# Minibinder interface on a DUF493 family protein

The target was a DUF493 family protein from Bdellovibrionota; the sequence shown may be a single domain of it. The binder was a 78-residue minibinder.

Target sequence: MTEDPYYNFKELLKANHQFPMVYLLKFIGKNSRIFLESVTHFEIKFTGLQKVGEKQSASGRHLSLTYEYQAPTAEDVVELNIQCHKINDLIYLL

Starting binder sequence: GSLIEKWAEVLREVAEKRGLTESEVEEVLANLPKFQNAFEHIKSLEEAKDIIDFVFDEEGGNEQIKDVLLEIFEKMFQ

Backbone model:
């Protein structure tokens, strides 16, 4: 309970933001069709997401896909983060 | 998760060694859950460095925090 890894993240969100808000996030993963298609599928399923940018790493091995999320509460941002781990070839969520 | 708890233990060791401030430790702790998939996916220090560099280029983050995260990854791969 006090060891919940999302507790600190949730508290930082509440301390630094007023909800509802537009939450900016980046899906960072492999530079692959699998990753791109998985994010697109997730976007369709998870309403309130809108793609606003894309960047490739210097090595070309990784992509960063930038989204805006219409977040009603800090808990919704946390839930989004938990669900994003299901995205294929996702490596890091910023 | 237990992986995040292991990372916290390694962070305490690194923080003591480097003399990290309370603020620096809190910043690293806030970032640890975001690397959960990275650790499970990345199987070498070389890959860890590649992705951490890209993440911090994207985030525009603190280089000291980047260096701390790299050391944590190094200890986790031992």
């Amino acid at each position: 309970m006090t060891e919940d890894p999302y507790y600190n993240f949730k508290e930082l969100l509440k301390a630094n933001h007023q909800f509802p808000m537009v939450y900016l996030l980046k899906f960072i993963g492999k530079n692959s069709r699998i990753f791109l298609e998985s994010v697109t599928h997730f976007e369709i399923k998870f309403t309130g997401l809108q793609k606003v940018g894309e960047k490739q790493s210097a090595s070309g091995r990784h992509l960063s896909l930038t989204y805006e999320y219409q977040a009603p509460t800090a808990e919704d941002v946390v839930e989004l983060n938990i669900q994003c781990h299901k995205i294929n070839d996702l490596i890091y969520l910023l | 998760g237990s992986l995040i708890e292991k990372w916290a233990e390694v962070l305490r060791e690194v923080a003591e060694k480097r003399g990290l401030t309370e603020s620096e430790v809190e910043e690293v702790l806030a970032n640890l859950p975001k690397f959960q998939n990275a650790f499970e996916h990345i199987k070498s220090l070389e890959e860890a460095k590649d992705i951490i560099d890209f993440v911090f280029d994207e985030e525009g983050g603190n280089e000291q925090i980047k260096d701390v995260l790299l050391e944590i990854f190094e200890k986790m791969f031992q």

All structures here are computed models, and every change in binding is a model's prediction, not something observed in an experiment. Whether any of these designs binds in reality is unknown.

Each round tried one or more edits on the reference, meaning the best-ranked design so far. If the edited design ranked higher, it became the new reference; otherwise its edits were dropped.

## The site on the target

The site combined a greasy, aromatic strand (I91, Y92, L93 and L94) with a more polar region. The target's lysines K26, K30 and K55 and its arginine R61 supplied positive charge, while H62, S64 and H85 offered polar groups. I28 added a hydrophobic patch among the strands.

The starting binder met this surface mainly with the end of helix 2, the loop after it, and helix 3. In the loop, A38 paired backbone to backbone with the target's I91, and N37 hydrogen-bonded to H85. On helix 2, K34 lay against Y92, as did F35 just beyond it. On helix 3, F54 sat among I28, Q56, S57, H62, L63 and S64, while E58 formed salt bridges with K26 and K55.

## Helix 3: positions 47, 50, 51, 54 and 58

The first round made two edits on helix 3, E to L at position 47 and D to H at position 50. The double variant was a poorer predicted binder, and the reference stayed as it was. In the reference, D50 hydrogen-bonded to the target's H62, while E47 had no lasting contact. The variant's placement was too uncertain to read new contacts from. Both edits removed an acid near the target's R61, so lost charge attraction may have contributed, but the pair cannot be separated.

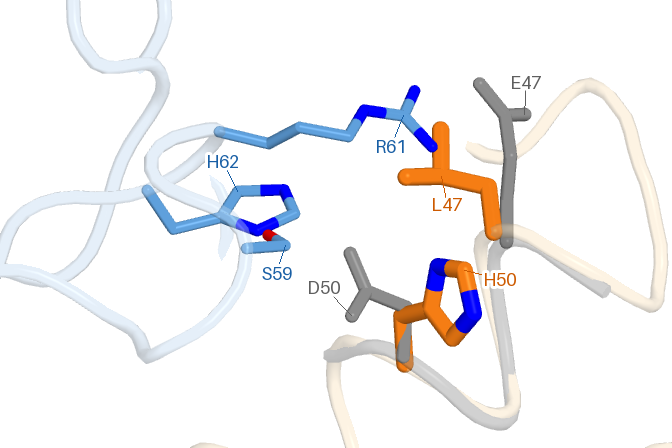
E47L and D50H on the binder, with the variant laid onto the earlier design's pose: old side chains in gray, new ones in orange, and target residues S59, R61 and H62 in blue. Only one of the repeated predictions is pictured each time, with dashes for its possible hydrogen bonds; the text goes by what most predictions agree on, which may be fewer bonds.

The next round changed I to F at position 51. It was predicted to bind about as tightly as the reference, which was kept. I51 had rested against the target's H62 and I91; F51 kept both and also reached I28 and Y92. The broader contact brought no predicted gain in this setting, and the contacts do not show why.

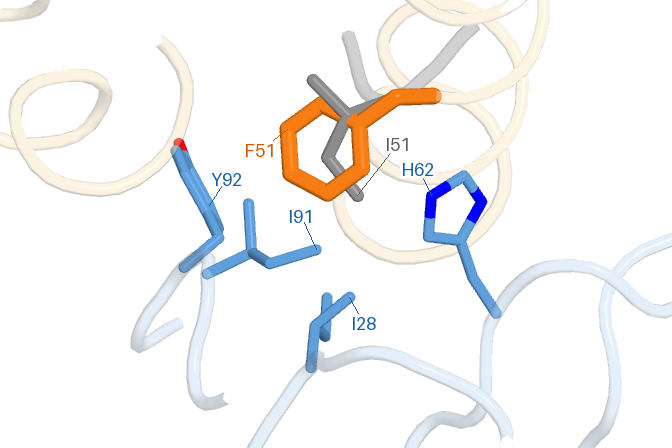
I51F on the binder, with target residues I28, H62, I91 and Y92.

Two more helix 3 edits followed together, F to L at position 54 and E to T at position 58. The ranking was essentially level, so neither edit was carried forward. On paper they gave up a lot: F54's broad contact with the target's strands, and E58's salt bridges with K26 and K55. The variant's modelled position was not reliable enough to list replacement contacts, and nothing in the contacts explains the even result.

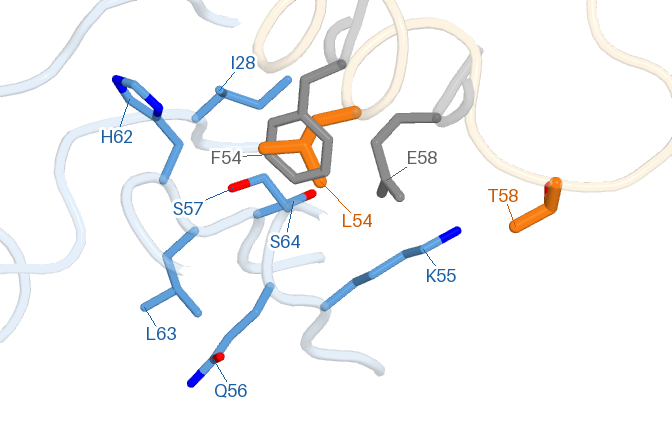
F54L and E58T on the binder, with target residues I28, K55, Q56, S57, H62, L63 and S64.

## Helix 2 and the loop: positions 31, 36 and 37

This round paired N to H at position 31, on helix 2, with Q to Y at position 36, in the loop. The double variant was a better predicted binder and became the new reference. N31 had made only slight contact with the target's Y92, whereas H31 hydrogen-bonded to it. Q36 had skimmed Y6 and H85; Y36 settled firmly against H85. The loop shifted its contacts too, as A38 lost its backbone pairing with I91. Larger side chains able to both stack and hydrogen-bond may suit this aromatic surface, though the round does not show which edit mattered.

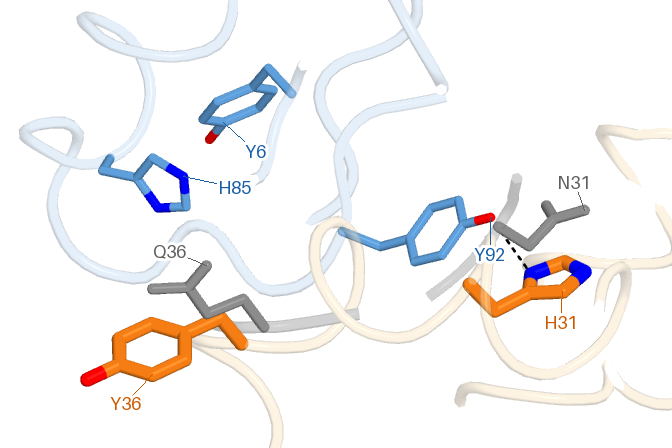
N31H and Q36Y on the binder, with target residues Y6, H85 and Y92.

Next door in the loop, N was changed to Q at position 37. The variant was computed to be neither favorable nor unfavorable, and the reference held. N37 had only light contact with the target's H85 and L90, while Q37 rested more fully against H85. Both side chains carry the same amide group, so the longer reach probably changed little of the chemistry.

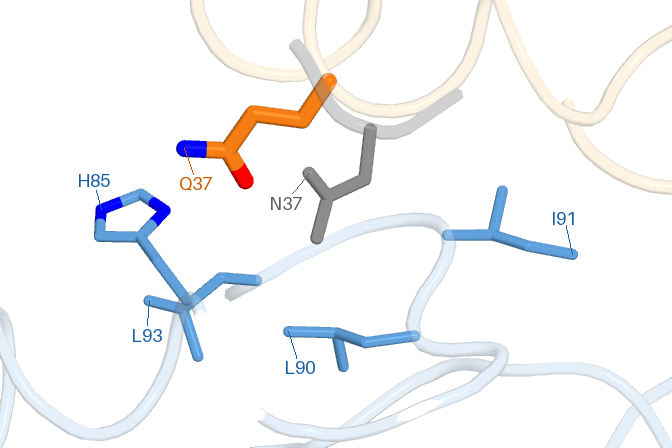
N37Q on the binder, with target residues H85, L90, I91 and L93.

## Helix 3 again: position 51

I to F at position 51 was tried once more, now on the reference carrying H31 and Y36. This time the edit was predicted to bind more tightly, and F51 was carried forward. As before, the phenyl ring added the target's I28 and Y92 to the contacts with H62 and I91. The difference lay in the surroundings: Y36 now also touched I91 and Y92, although D50 lost its packing against H62. One inference is that F51 and Y36 together cover the greasy strand better than either does alone.

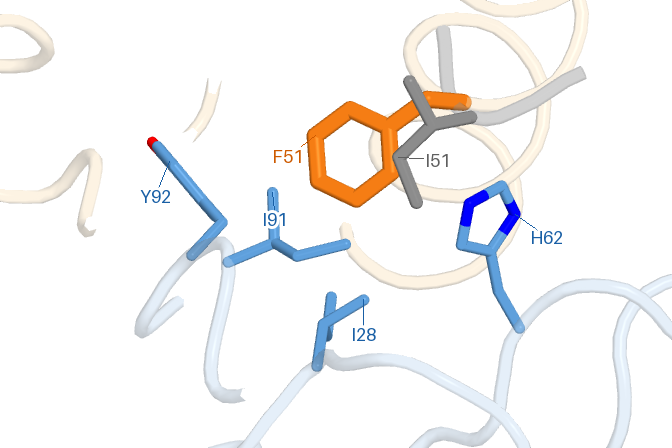
I51F on the binder in its new setting, with target residues I28, H62, I91 and Y92.

## The end of helix 2 and the loop: positions 29, 34, 35 and 36

Here L became K at position 29 on helix 2, and F became I at position 35 in the loop. Together they made a poorer predicted binder, and both were dropped. L29 had touched the target's N8 and F35 had lain against Y92; neither replacement kept a lasting contact. Elsewhere, H31 lost its hydrogen bond to Y92 and F51 lost I28. Losing an aromatic ring beside Y92 may have hurt, but this round alone cannot divide the effect between the two positions.

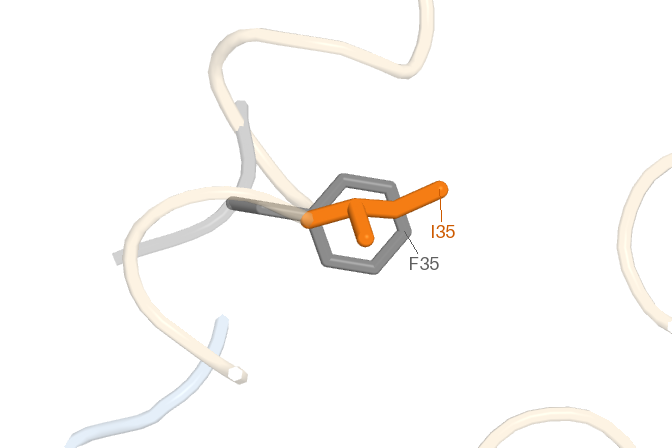
F35I on the binder, with the old binder laid onto the new pose; no target residue is close enough to be drawn.

At position 36 in the loop, Y was changed to L. The result was a far poorer predicted binder, and Y36 remained in the reference. By now Y36 was central to the interface. Its side chain hydrogen-bonded to the backbone of the target's N81, its own backbone paired with I91, and it packed against C84, H85, L90, I91, Y92 and L93. Leucine is greasy but has neither a ring nor a hydroxyl, which plausibly accounts for much of the loss. The variant's pose was too uncertain to show what L36 did instead.

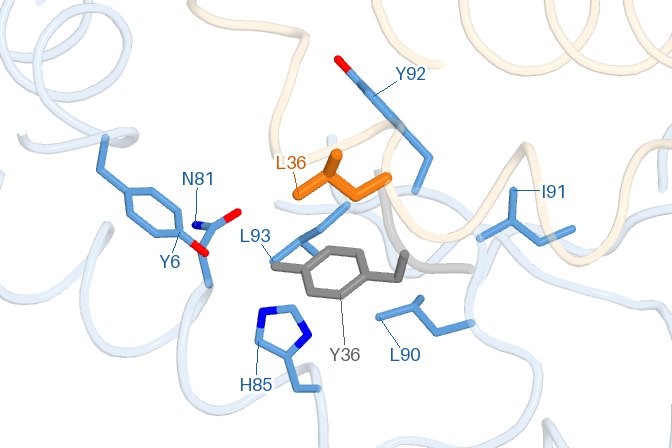
Y36L on the binder, with the variant laid onto the earlier design's pose and target residues Y6, N81, H85, L90, I91, Y92 and L93.

K to R at position 34, on helix 2, came next. The edit was computed to be favorable, and R34 joined the reference. Both side chains packed against the target's F9 and Y92, and both residues kept a backbone pairing with L93. K34 had hydrogen-bonded to Y92; R34 instead hydrogen-bonded to the backbone of L93. Arginine keeps the positive charge but has a broader, flat head group with more hydrogen-bonding capacity, which may suit this mix of rings and exposed backbone.

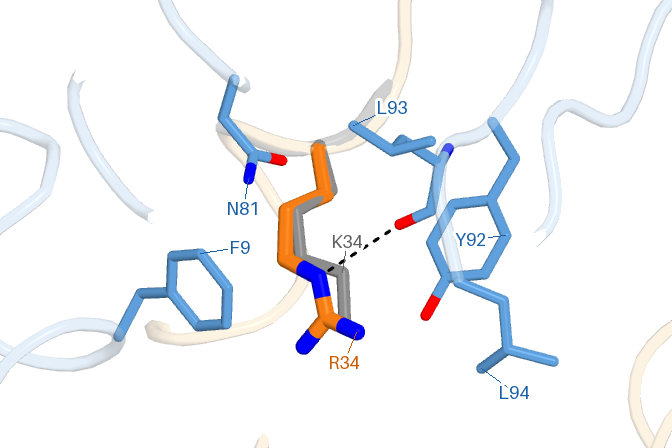
K34R on the binder, with target residues F9, N81, Y92, L93 and L94.

## The loop and the start of helix 3: positions 35, 41 and 47

H was changed to N at position 41 in the loop. The variant was a poorer predicted binder, so H41 stayed. H41 had packed against the target's K30, D89 and I91; N41 kept K30 and I91 but lost D89. The smaller side chain, without an aromatic ring, probably filled this spot less well.

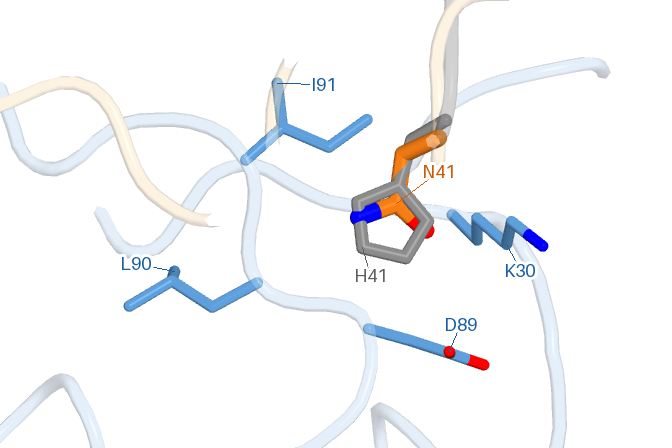
H41N on the binder, with target residues K30, D89, L90 and I91.

F to I at position 35 was then tested by itself. Predicted binding was far weaker, and the reference kept F35. I35 still touched the target's Y92, so the contact was not simply lost. Nearby, E58 regained a salt bridge with K26, while E59 lost its backbone hydrogen bond to the same lysine. Since the greasy character was preserved, the missing aromatic ring is the likeliest reason.

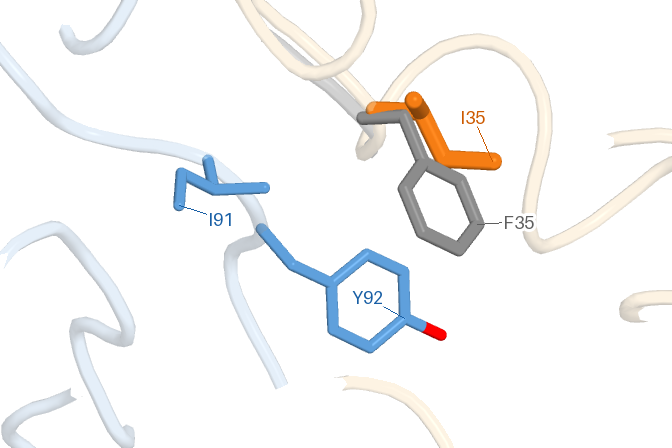
F35I on the binder, with target residues I91 and Y92.

The following round combined H to N at position 41 with E to D at position 47. The pair was computed to be strongly unfavorable, and neither edit was kept. N41 formed a hydrogen bond to the target's K30 but lost D89. D47 formed a salt bridge with R61, which E47 had only brushed. On helix 3, F54 lost its contact with K55. The new polar contacts evidently did not make up for the rest in the prediction.

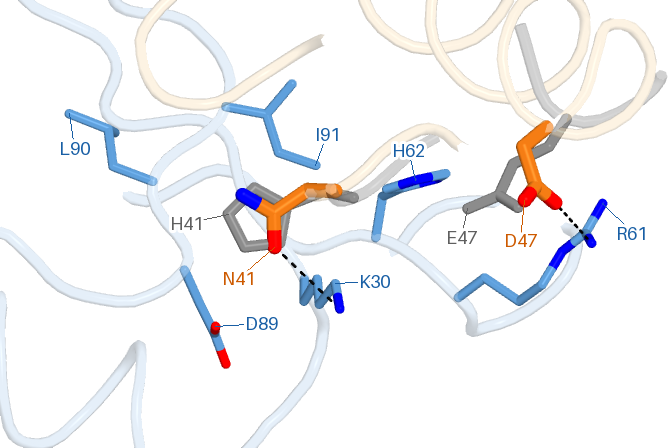
H41N and E47D on the binder, with target residues K30, R61, H62, D89, L90 and I91.

E to D at position 47 was also tried alone. It gave a poorer predicted binder, and E47 was retained. D47 again formed the salt bridge with the target's R61, so the listed contacts looked better while the ranking fell. They do not explain the result.

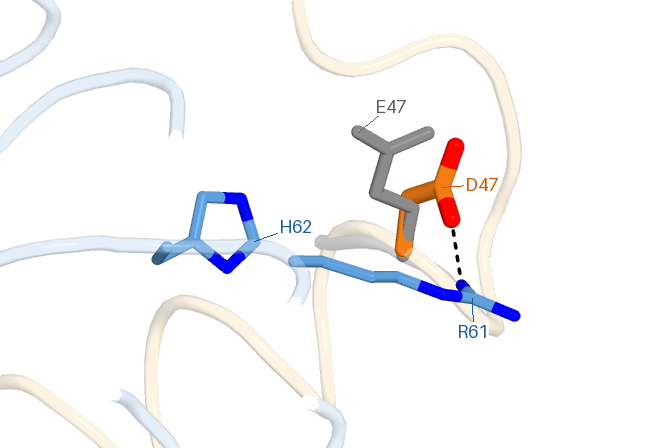
E47D on the binder, with target residues R61 and H62.

Then F to I at position 35 was combined with H to N at position 41. This variant was predicted to bind far more weakly, leaving the reference unchanged. I35 kept its contact with the target's Y92, and N41 again missed D89. Y36 also lost its hydrogen bond to N81. Each edit had already been unfavorable alone, and giving up two aromatic side chains at once fits that pattern.

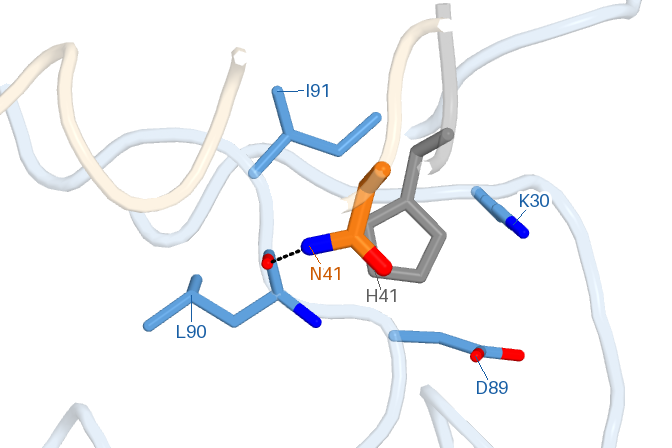
H41N on the binder, from the round that also carried F35I, with target residues K30, D89, L90 and I91.

## The end of helix 3 and the next loop: positions 59 and 61

In the loop after helix 3, G was changed to M at position 61. The design became a poorer predicted binder, and G61 was kept. G61 had grazed the target's L94, and M61 merely grazed Y92, so the larger side chain gained little. Meanwhile Y36 lost its hydrogen bond to N81, and E58 and E59 lost backbone hydrogen bonds to K55 and K26. Added bulk may have disturbed the neighboring contacts.

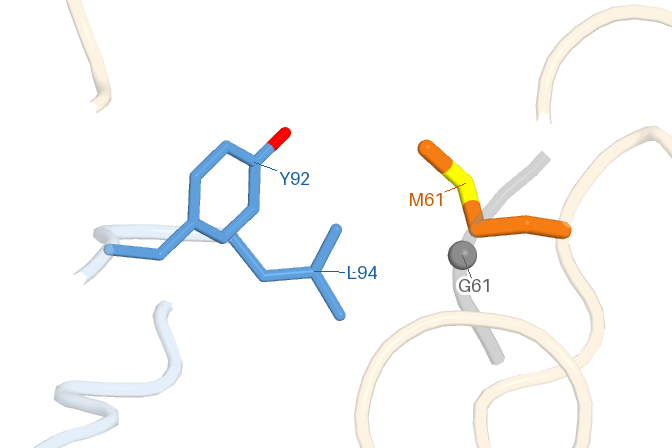
G61M on the binder, with target residues Y92 and L94.

At the end of helix 3, E became V at position 59. The edit made a better predicted binder, and V59 entered the reference. E59 had been richly connected, with salt bridges to the target's K26 and K55 and a hydrogen bond to S64. V59 gave these up and packed against L94. E58 then formed a salt bridge with K26 and touched I28, so the lysine was not left without an acidic partner. A small greasy side chain beside L94 may suit the spot, with E58 supplying the charge.

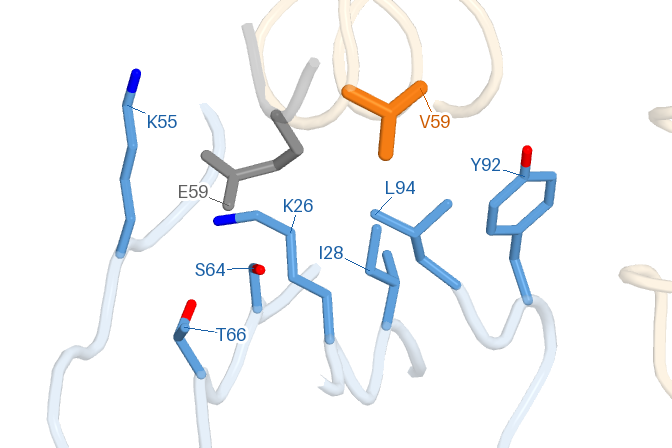
E59V on the binder, with target residues K26, I28, K55, S64, T66, Y92 and L94.

## The final design

The last reference was the best design overall. It carried H31, R34, Y36, F51 and V59, and was a far better predicted binder than the starting design, with a confidently modelled interface.

Final binder sequence: GSLIEKWAEVLREVAEKRGLTESEVEEVLAHLPRFYNAFEHIKSLEEAKDFIDFVFDEVGGNEQIKDVLLEIFEKMFQ

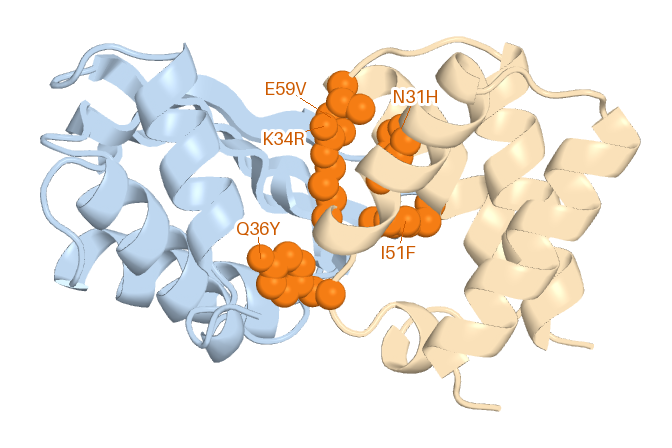
The whole final complex, with the target in pale blue, the binder in pale orange, and the side chains that differ from the start as orange spheres.

## What this target wants from a binder

The predictions favor aromatic side chains against the target's I91–Y92 strand. F35 and Y36 had the clearest support, since swapping either alone for a greasy but non-aromatic residue was strongly unfavorable. F51 also helped, but only once H31 and Y36 were present. H41 was favored over asparagine beside K30, D89 and I91. H31 arrived together with Y36, so its own share is unknown.

At position 34, the predictions favor arginine over lysine, next to Y92 and the backbone of L93. On helix 3, E58 faced K26 and K55 in the final model, and D50 faced R61, S59 and H62. Acids make chemical sense there, but neither position was tested alone, and replacing E58 along with F54 changed nothing in the ranking. At position 59, a small greasy residue near L94 was favored over a second glutamate.

The predictions advise against trading the rings at 35, 36 and 41 for smaller side chains, and against adding bulk at G61. They also favor keeping E47, even though aspartate formed a salt bridge with R61: an extra listed contact did not guarantee a better prediction. Position 37 tolerated either amide, and the effect of lysine at position 29 remains unresolved.